The target is a DoxX family protein from Solirubrobacterales. The binding site is mostly helical, with loops contributing at its edges, and the binder is a nanobody of 122 residues. Every statement about binding here rests on computed structures and outcomes, with nothing measured experimentally.

Target sequence: MSLRDRAPDALAGVMGVVGSLHFVIPGTMAETIPSQLPYRRELVLVSGVVEVGTAIALRRRVPGAGRFAALTLLAIWPANIQMALDAGSGKHPGPADDKRLMWARVPLQLPLIWAALQADRPGARR

Starting nanobody: QVQLVESGGGLVQAGASLRLSCAASGSIIYIFPSWLGWYRQAPGKQRELVAAINTLDGSTNYADSVKGRFTISRDRAKNMVYLQMNSLKPEDTAVYYCNFYLLLPYHPAYSWGQGTQVTVSS

Folding the sequences together gives this model.
């Protein structure tokens, strides 16, 4: 089994765990959503459903799940970029205020998106 | 939910000691790489790190201004984090916040306590 075949399964595991945490610690996760937005807790819960559902679809090899996962990760990426831009301002706690850590995390989104796209590549195992 | 409750603040004289306590509750605190720590915010200044401790390996990090005077410690069994503040200076006057930070793939999560006032008079 090649790396390209295993990557979507690894991503499904990650998304399943992170998505499930949306239901265990929804209030803590809502702290990262801009306070200007209404329904922050509900947004956390909805995104949790999307992430867990996407993880299941990847594990079951649903056609298009890889592209959907990639779109989901792209939608999340601007929030991570904004946190990196805010780093050093005192706005966010701990490592979230460290410019080096936050900017180092930004490109790490690319391997996750690549892993998602492997699920729908020509020749992907089904 | 991760919830944080600070206690132990107050008014003291320069040179005195205080011990801050933070009760941390939540099912996930010791499962993932995370940090518990203390931040402070003086009037008109940005919130700054004072000390942090890694929940998995216990490694510590201190601001240069408090090294040698402040000690962070934890009691994992009681879910408590402590900040022992010795040789207090008027410059240490601030609201002290307990903080939890959870590093997750593609987005972090964090929580703040409501803060406890420490005032050091000259």
């Amino acid at each position: 089994m090649s790396l390209r075949d295993r990557a979507p399964d690894a991503l499904a595991g990650v998304m399943g765990v992170v998505g499930s945490l949306h239901f265990v610690i929804p209030g803590t996760m809502a702290e990262t959503i801009p306070s200007q937005l209404p329904y922050r807790r509900e947004l956390v819960l909805v995104s949790g459903v999307v992430e867990v559902g996407t993880a299941i679809a990847l594990r079951r090899r649903v056609p298009g799940a890889g592209r959907f996962a990639a779109l989901t990760l792209l939608a999340i990426w601007p929030a991570n970029i904004q946190m990196a831009l805010d780093a050093g301002s005192g706005k966010h706690p701990g490592p979230a205020d460290d410019k080096r850590l936050m900017w180092a995390r930004v490109p790490l989104q690319l391997p996750l998106i690549w892993a998602a796209l492997q699920a729908d590549r020509p020749g992907a195992r089904r | 939910q991760v919830q944080l409750v600070e206690s132990g603040g107050g008014l003291v004289q320069a040179g005195a000691s205080l011990r801050l306590s933070c009760a941390a509750s939540g099912s996930i605190i010791y499962i993932f790489p995370s940090w518990l720590g203390w931040y402070r915010q003086a009037p008109g200044k940005q919130r700054e790190l004072v000390a942090a401790i890694n929940t998995l390996d216990g490694s510590t990090n201190y601001a240069d201004s408090v090294k040698g005077r402040f000690t962070i410690s934890r009691d994992r069994a009681k879910n408590m984090v402590y900040l022992q503040m010795n040789s207090l200076k008027p410059e240490d006057t601030a609201v002290y916040y307990c903080n939890f930070y959870l590093l997750l793939p593609y987005h972090p999560a964090y929580s703040w306590g409501q803060g406890t006032q420490v005032t050091v008079s000259s």

Numbering is sequential along each chain, without an antibody scheme. All mutations were in the binder, and each design was built on and compared with the best so far, called the reference.

## Design 1

Y101F + L103D ranked higher than the starting nanobody. In CDR3, L103 had only grazed target R105, whereas D103 formed a salt bridge with it. F101 stayed against target P95 but left A96, and binder H107 gained packing on target H22. Pairing opposite charges plausibly helped, although neither mutation was tested alone. Both were carried into the new reference.

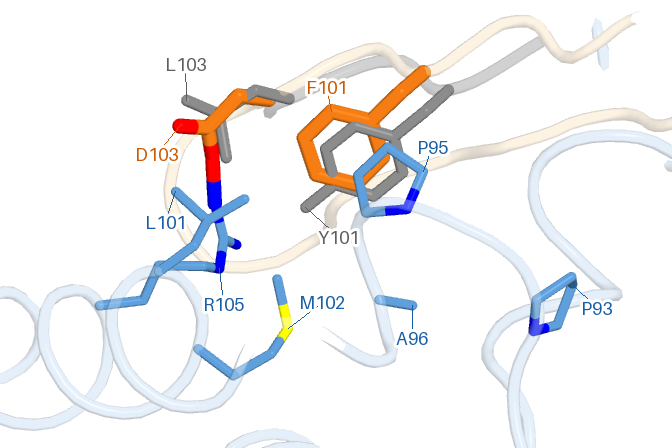
Y101F + L103D near target P95, A96 and R105, with old side chains gray, new ones orange and target residues blue. Only one of the repeated predictions is pictured each time, with dashes for its possible hydrogen bonds; a bond that most other predictions lack is treated as absent in the text.

## Design 2

F32Y + F101D + H107V had a negative predicted effect. Binder H107 had hydrogen-bonded to target H22, T32 and the M29 backbone, while valine only packed against V18 and M29. In CDR1, Y32 loosened the hold on target V17 and L21, and D101 shifted from target P95 to P93. Lost hydrogen bonds and polar groups beside nonpolar surfaces could both have contributed.

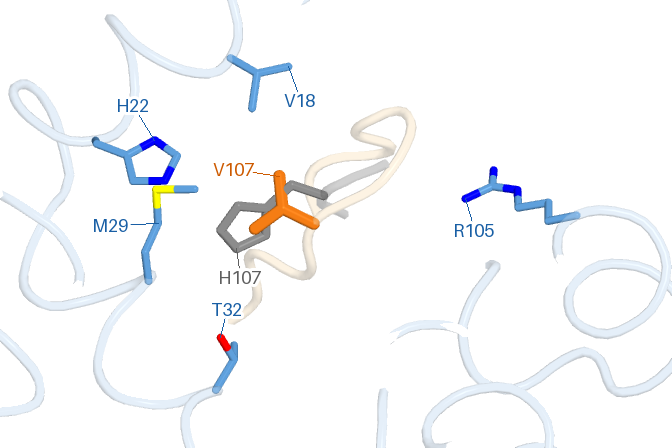
H107V with target V18, H22, M29 and T32.

## Design 3

Y30F + P105G + H107F ranked lower. F107 still rested on target H22 and M29, but its ring could not make histidine's hydrogen bonds. G105 gave up proline's contact with target V14 and took on the backbone bond to target R105 that binder L104 lost. Binder position 30 had no lasting contact in either form.

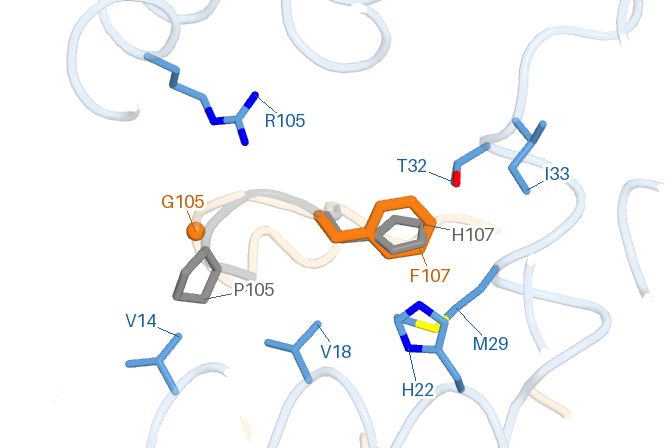
H107F + P105G with target V14, H22, M29 and R105.

## Design 4

For Y106H + P108N, the predicted effect was negative. Binder Y106 had filled a pocket lined by target M15, V18, L73, I76 and L112, and hydrogen-bonded to E51. Histidine, probably too short for this space, retained only the I76 contact and a backbone bond to N80. N108 also lost most of proline's packing on target M83 and R105.

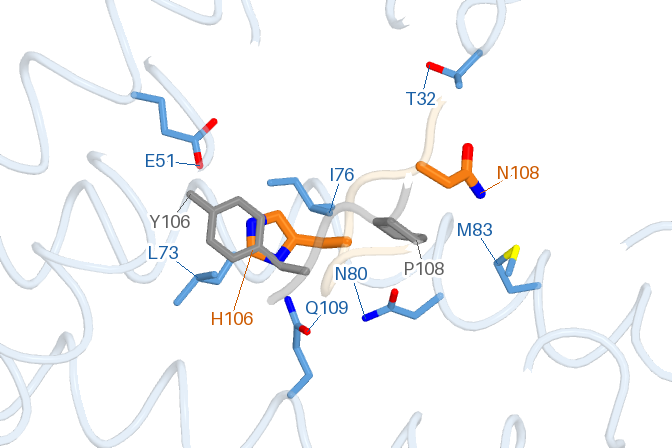
Y106H + P108N with target E51, I76, N80 and M83.

## Design 5

I28V + F101I + L102G ranked below the reference, and no reliable binding arrangement emerged. Binder I28 had leaned on target I25, L102 had brushed the same residue, and F101 had met target P95. Every replacement was smaller, so thinner packing may have been responsible, but the new contacts were unknown.

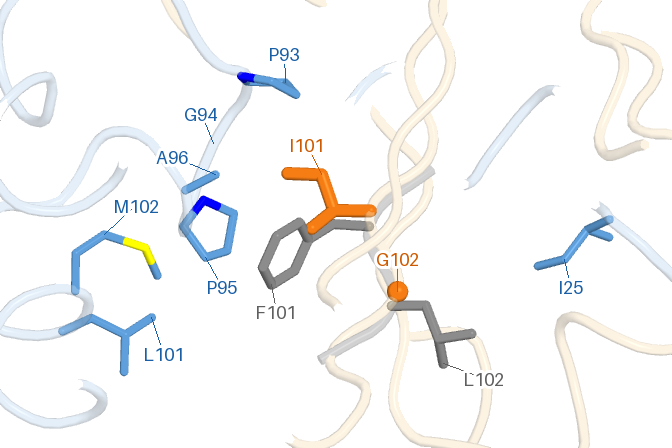
F101I + L102G near target I25 and P95.

## Design 6

P105L + H107F also ranked lower. L105 preserved the contact with target V14 and added a backbone bond to target R105. F107 lay against target H22, M29 and T32, again without hydrogen bonds. Alongside designs 2 and 3, this suggested that nonpolar packing could not replace histidine's polar interactions, though position 107 never changed alone.

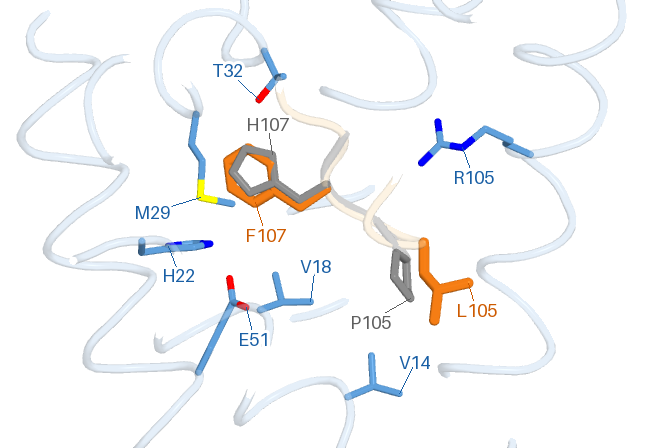
H107F + P105L with target V14, H22, M29 and T32.

## Design 7

The predicted effect of F32L + Y106R was strongly negative, and the binder's placement became uncertain. Binder F32 had covered target V17 and L21, while Y106 had occupied the pocket. Although arginine could in principle pair with target E51, burying a charge among mostly hydrophobic side chains was probably costly.

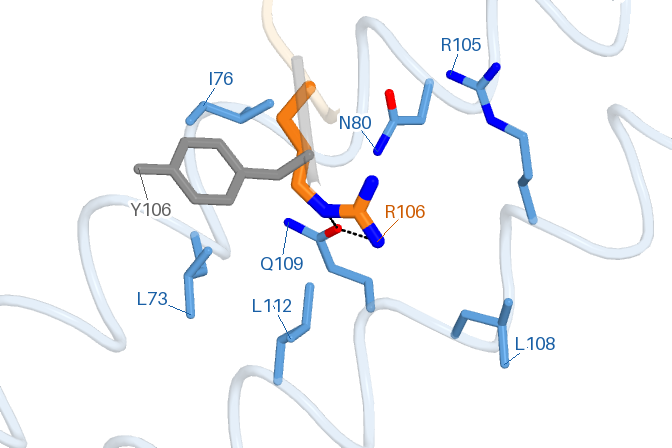
Y106R near target L73, I76, N80 and L112.

## Design 8

H107Q + A109W ranked far lower and yielded no dependable model of the complex. Glutamine can form hydrogen bonds, but it lacks the ring that H107 had set against target H22 and M29. Tryptophan may also have been too large for the place where alanine met target T28 and M29.

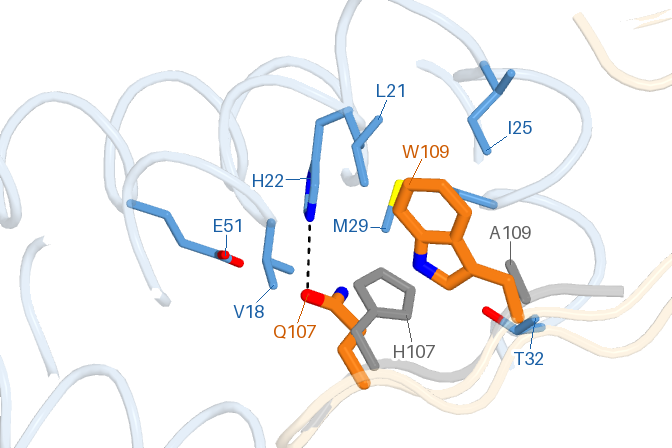
H107Q + A109W near target H22, M29 and T32.

## Design 9

I28W + D103M + S111F had a large negative predicted effect, leaving the binding geometry unresolved. Methionine removed the charge that had paired with target R105. Bulky rings also replaced binder I28, beside target I25, and binder S111, which had skimmed target T28. Either charge loss or crowding could have explained the result.

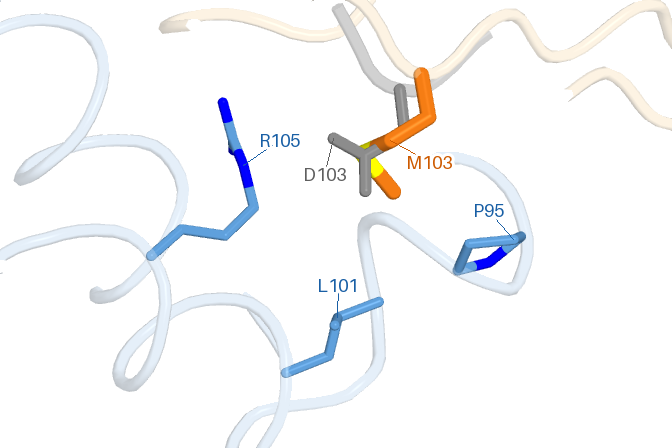
D103M near target P95, L101 and R105.

## Design 10

F32W + D103S + Y110R ranked lower. S103 reduced the salt bridge with target R105 to a hydrogen bond, and W32 touched target V17 but no longer L21. Binder Y110 had packed on target E31, T32, P93 and A96, with hydrogen bonds to H92 and the E31 backbone; arginine merely rested on H92. New contacts elsewhere apparently did not compensate.

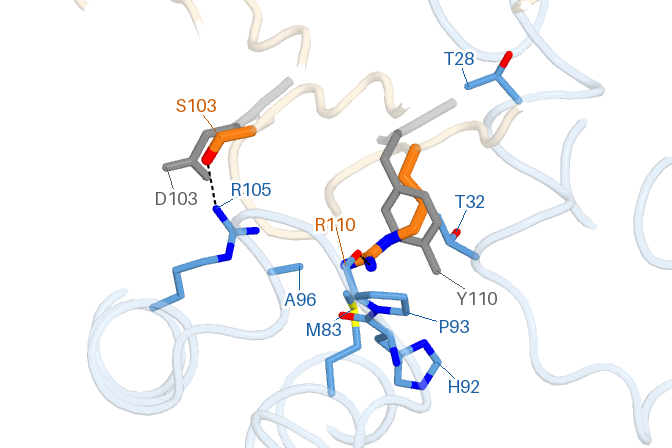
Y110R + D103S with target T32, H92, P93 and R105.

## Design 11

With L102R + Y110R + S111D, the predicted effect was strongly negative, and the binder could not be placed with confidence. Charges replaced binder L102 and S111, which had lightly touched target I25 and T28, and tyrosine's broad contacts were again forfeited. Shedding water from these charges without good partners may have been unfavorable.

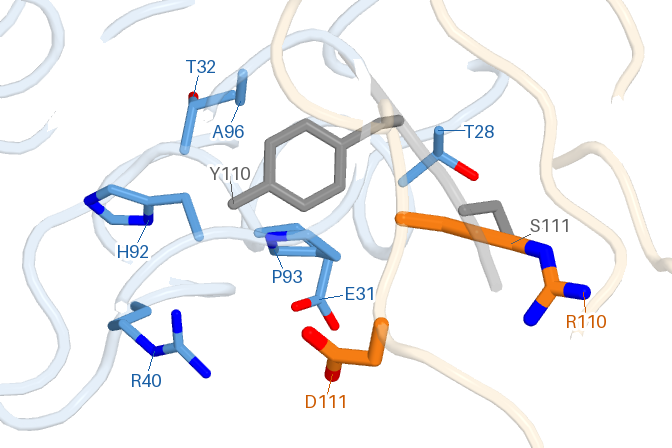
Y110R + S111D, laid onto the reference's pose, near target T28, E31 and H92.

## Design 12

F32I + L104F + Y106W ranked lower, with no trustworthy pose to inspect. Binder F32 and L104 had both rested on target L21, so this patch was reshaped from both sides. Tryptophan was wider than tyrosine and lacked a hydroxyl for target E51. Hydrophobic character alone seemed insufficient without the matching shape.

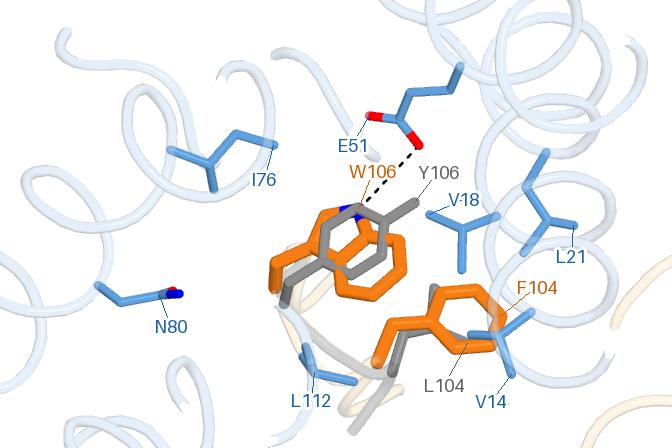
Y106W + L104F near target V18, L21, E51 and I76.

## Design 13

N99V + Y110L had a positive predicted effect. Binder N99 had no persistent contact in the reference, whereas valine packed against target P93. L110 surrendered tyrosine's hydrogen bonds but touched target H92 and made a main-chain hydrogen bond with T28. In the binder's framework, Q46 and R47 bonded to the backbone of target G88 and G90, respectively. Compact nonpolar side chains may have seated this loop better, and the pair entered the reference.

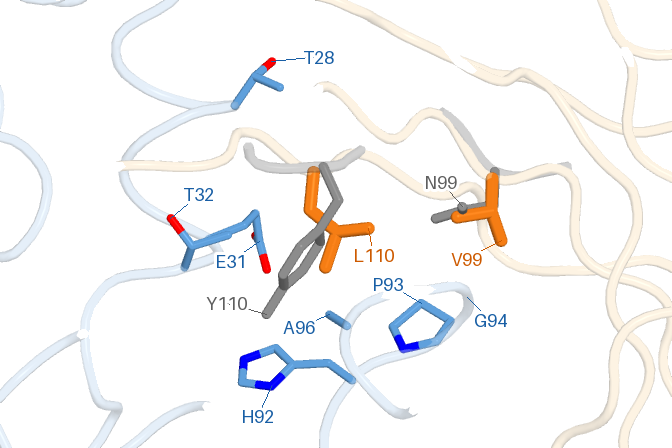
Y110L + N99V with target T28, H92 and P93.

## Design 14

I28M + P33N + S34G ranked higher. M28 packed on target I25 just as isoleucine had, and binder positions 33 and 34 had no stable contact before or after. The contacts did not explain the gain, although altered CDR1 flexibility was one possibility. This design became the reference.

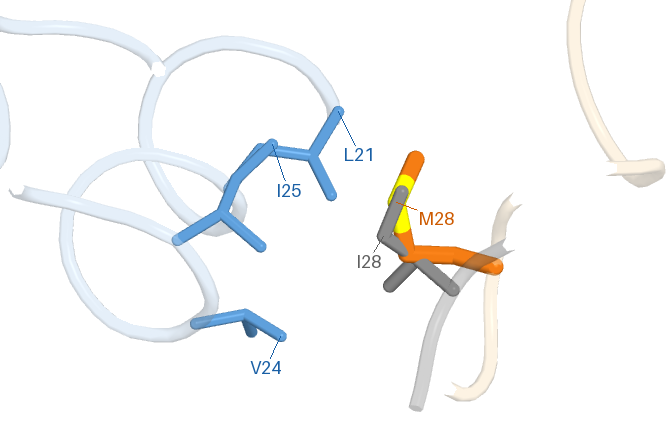
I28M with target L21, V24 and I25.

## Design 15

M28F + P105R ranked far below the new reference, and its position on the target was uncertain. A rigid ring replaced methionine beside target I25, and a long, charged side chain replaced proline beside target V14. Repulsion from the target's own R105 was conceivable, but the mutations' effects could not be separated.

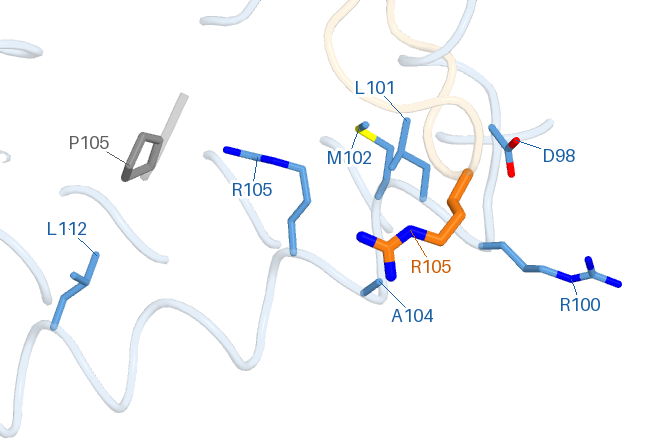
P105R, laid onto the reference's pose, near target L101, M102 and R105.

## Design 16

F101L + P108R produced a strongly negative predicted effect. In the reference, binder F101 now nestled among target P95, A96, L101 and M102; leucine touched only P93. R108 stayed on target M83 but lost proline's contacts with T32 and R105. The smaller side chain probably underfilled its site, while arginine brought like charges close together.

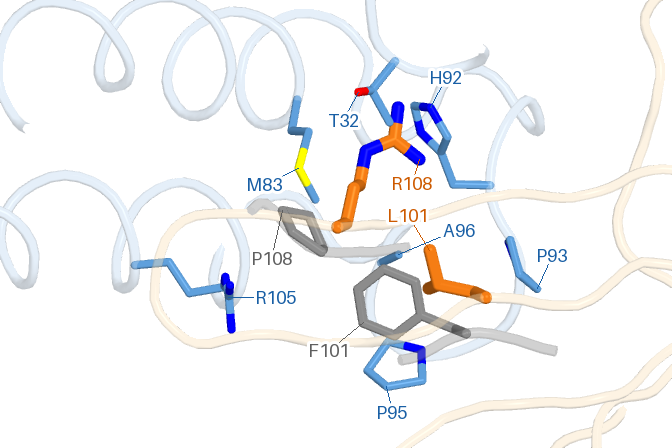
P108R + F101L with target T32, M83, P93, P95 and R105.

## Design 17

F101M + Y106F ranked much lower and gave no convincing docked arrangement. Methionine removed the ring that had met target P95 and its neighbors, while F106 lacked the hydroxyl that had bonded to target E51. Leaving that glutamate without a partner could have been costly, although the change at binder position 101 might have mattered as much.

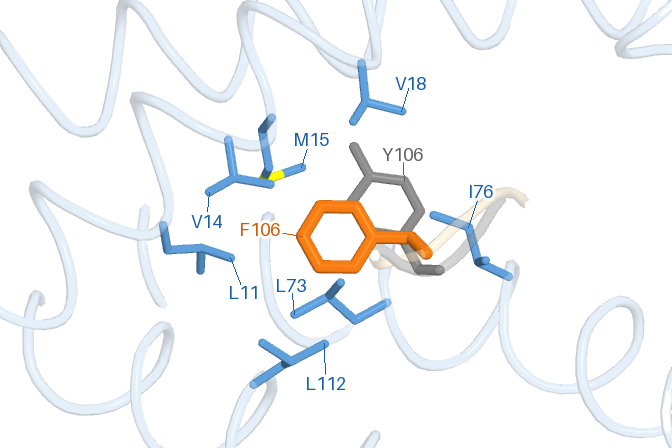
Y106F near target M15, V18, L73, I76 and L112.

## Design 18

The predicted effect of D103W + P108T was strongly negative. W103 packed against target M102 and R105 at the expense of the salt bridge. T108 kept the backbone bond to target T32 but lost proline's packing on T32, M83 and R105. As in designs 9 and 10, removing the aspartate accompanied a lower rank, consistent with a role for its charge.

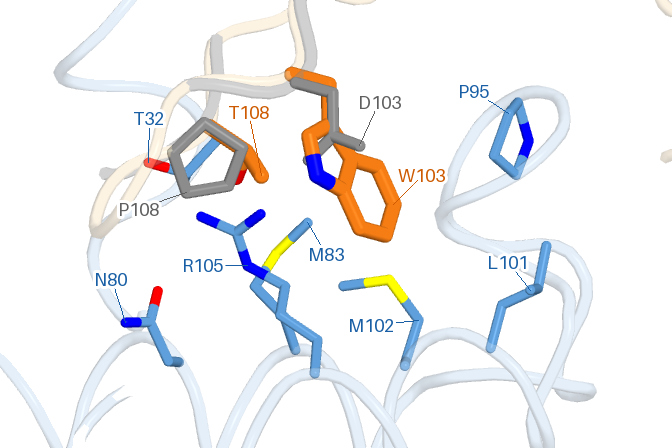
P108T + D103W with target T32, M83, M102 and R105.

## What the predictions favor

Design 14 was the best overall, ranking far above the start with a confidently modelled interface. It carried I28M + P33N + S34G + N99V + Y101F + L103D + Y110L.

Final nanobody: QVQLVESGGGLVQAGASLRLSCAASGSMIYIFNGWLGWYRQAPGKQRELVAAINTLDGSTNYADSVKGRFTISRDRAKNMVYLQMNSLKPEDTAVYYCVFFLDLPYHPALSWGQGTQVTVSS

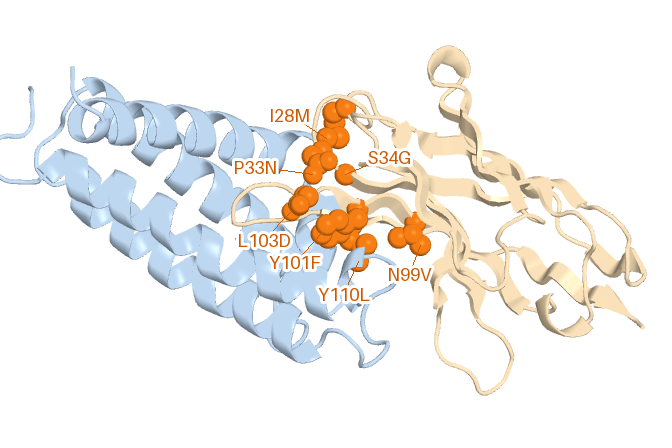
The final complex, with the target pale blue, the binder pale orange and side chains that differ from the start as orange spheres.

Because mutations always came in groups, preferences at single positions remained inferences. CDR3 carried most of the interface. The predictions favored tyrosine at binder position 106, filling the hydrophobic pocket and reaching target E51, and histidine at 107, hydrogen-bonding to target H22 and T32. They also favored aspartate at binder position 103, opposite target R105.

Around this core, the preferred binder side chains were nonpolar and closely fitted: F101 against target P95 and M102, V99 and L110 against target P93, P105 against target V14, P108 against target M83, and A109 against target M29. Binder F32 and L104 covered target L21, while M28 met target I25.

The changes to avoid, by these predictions, were removing the core's polar groups, placing charges against nonpolar patches, replacing either CDR3 proline, and introducing bulky rings at binder positions 28, 109 or 111.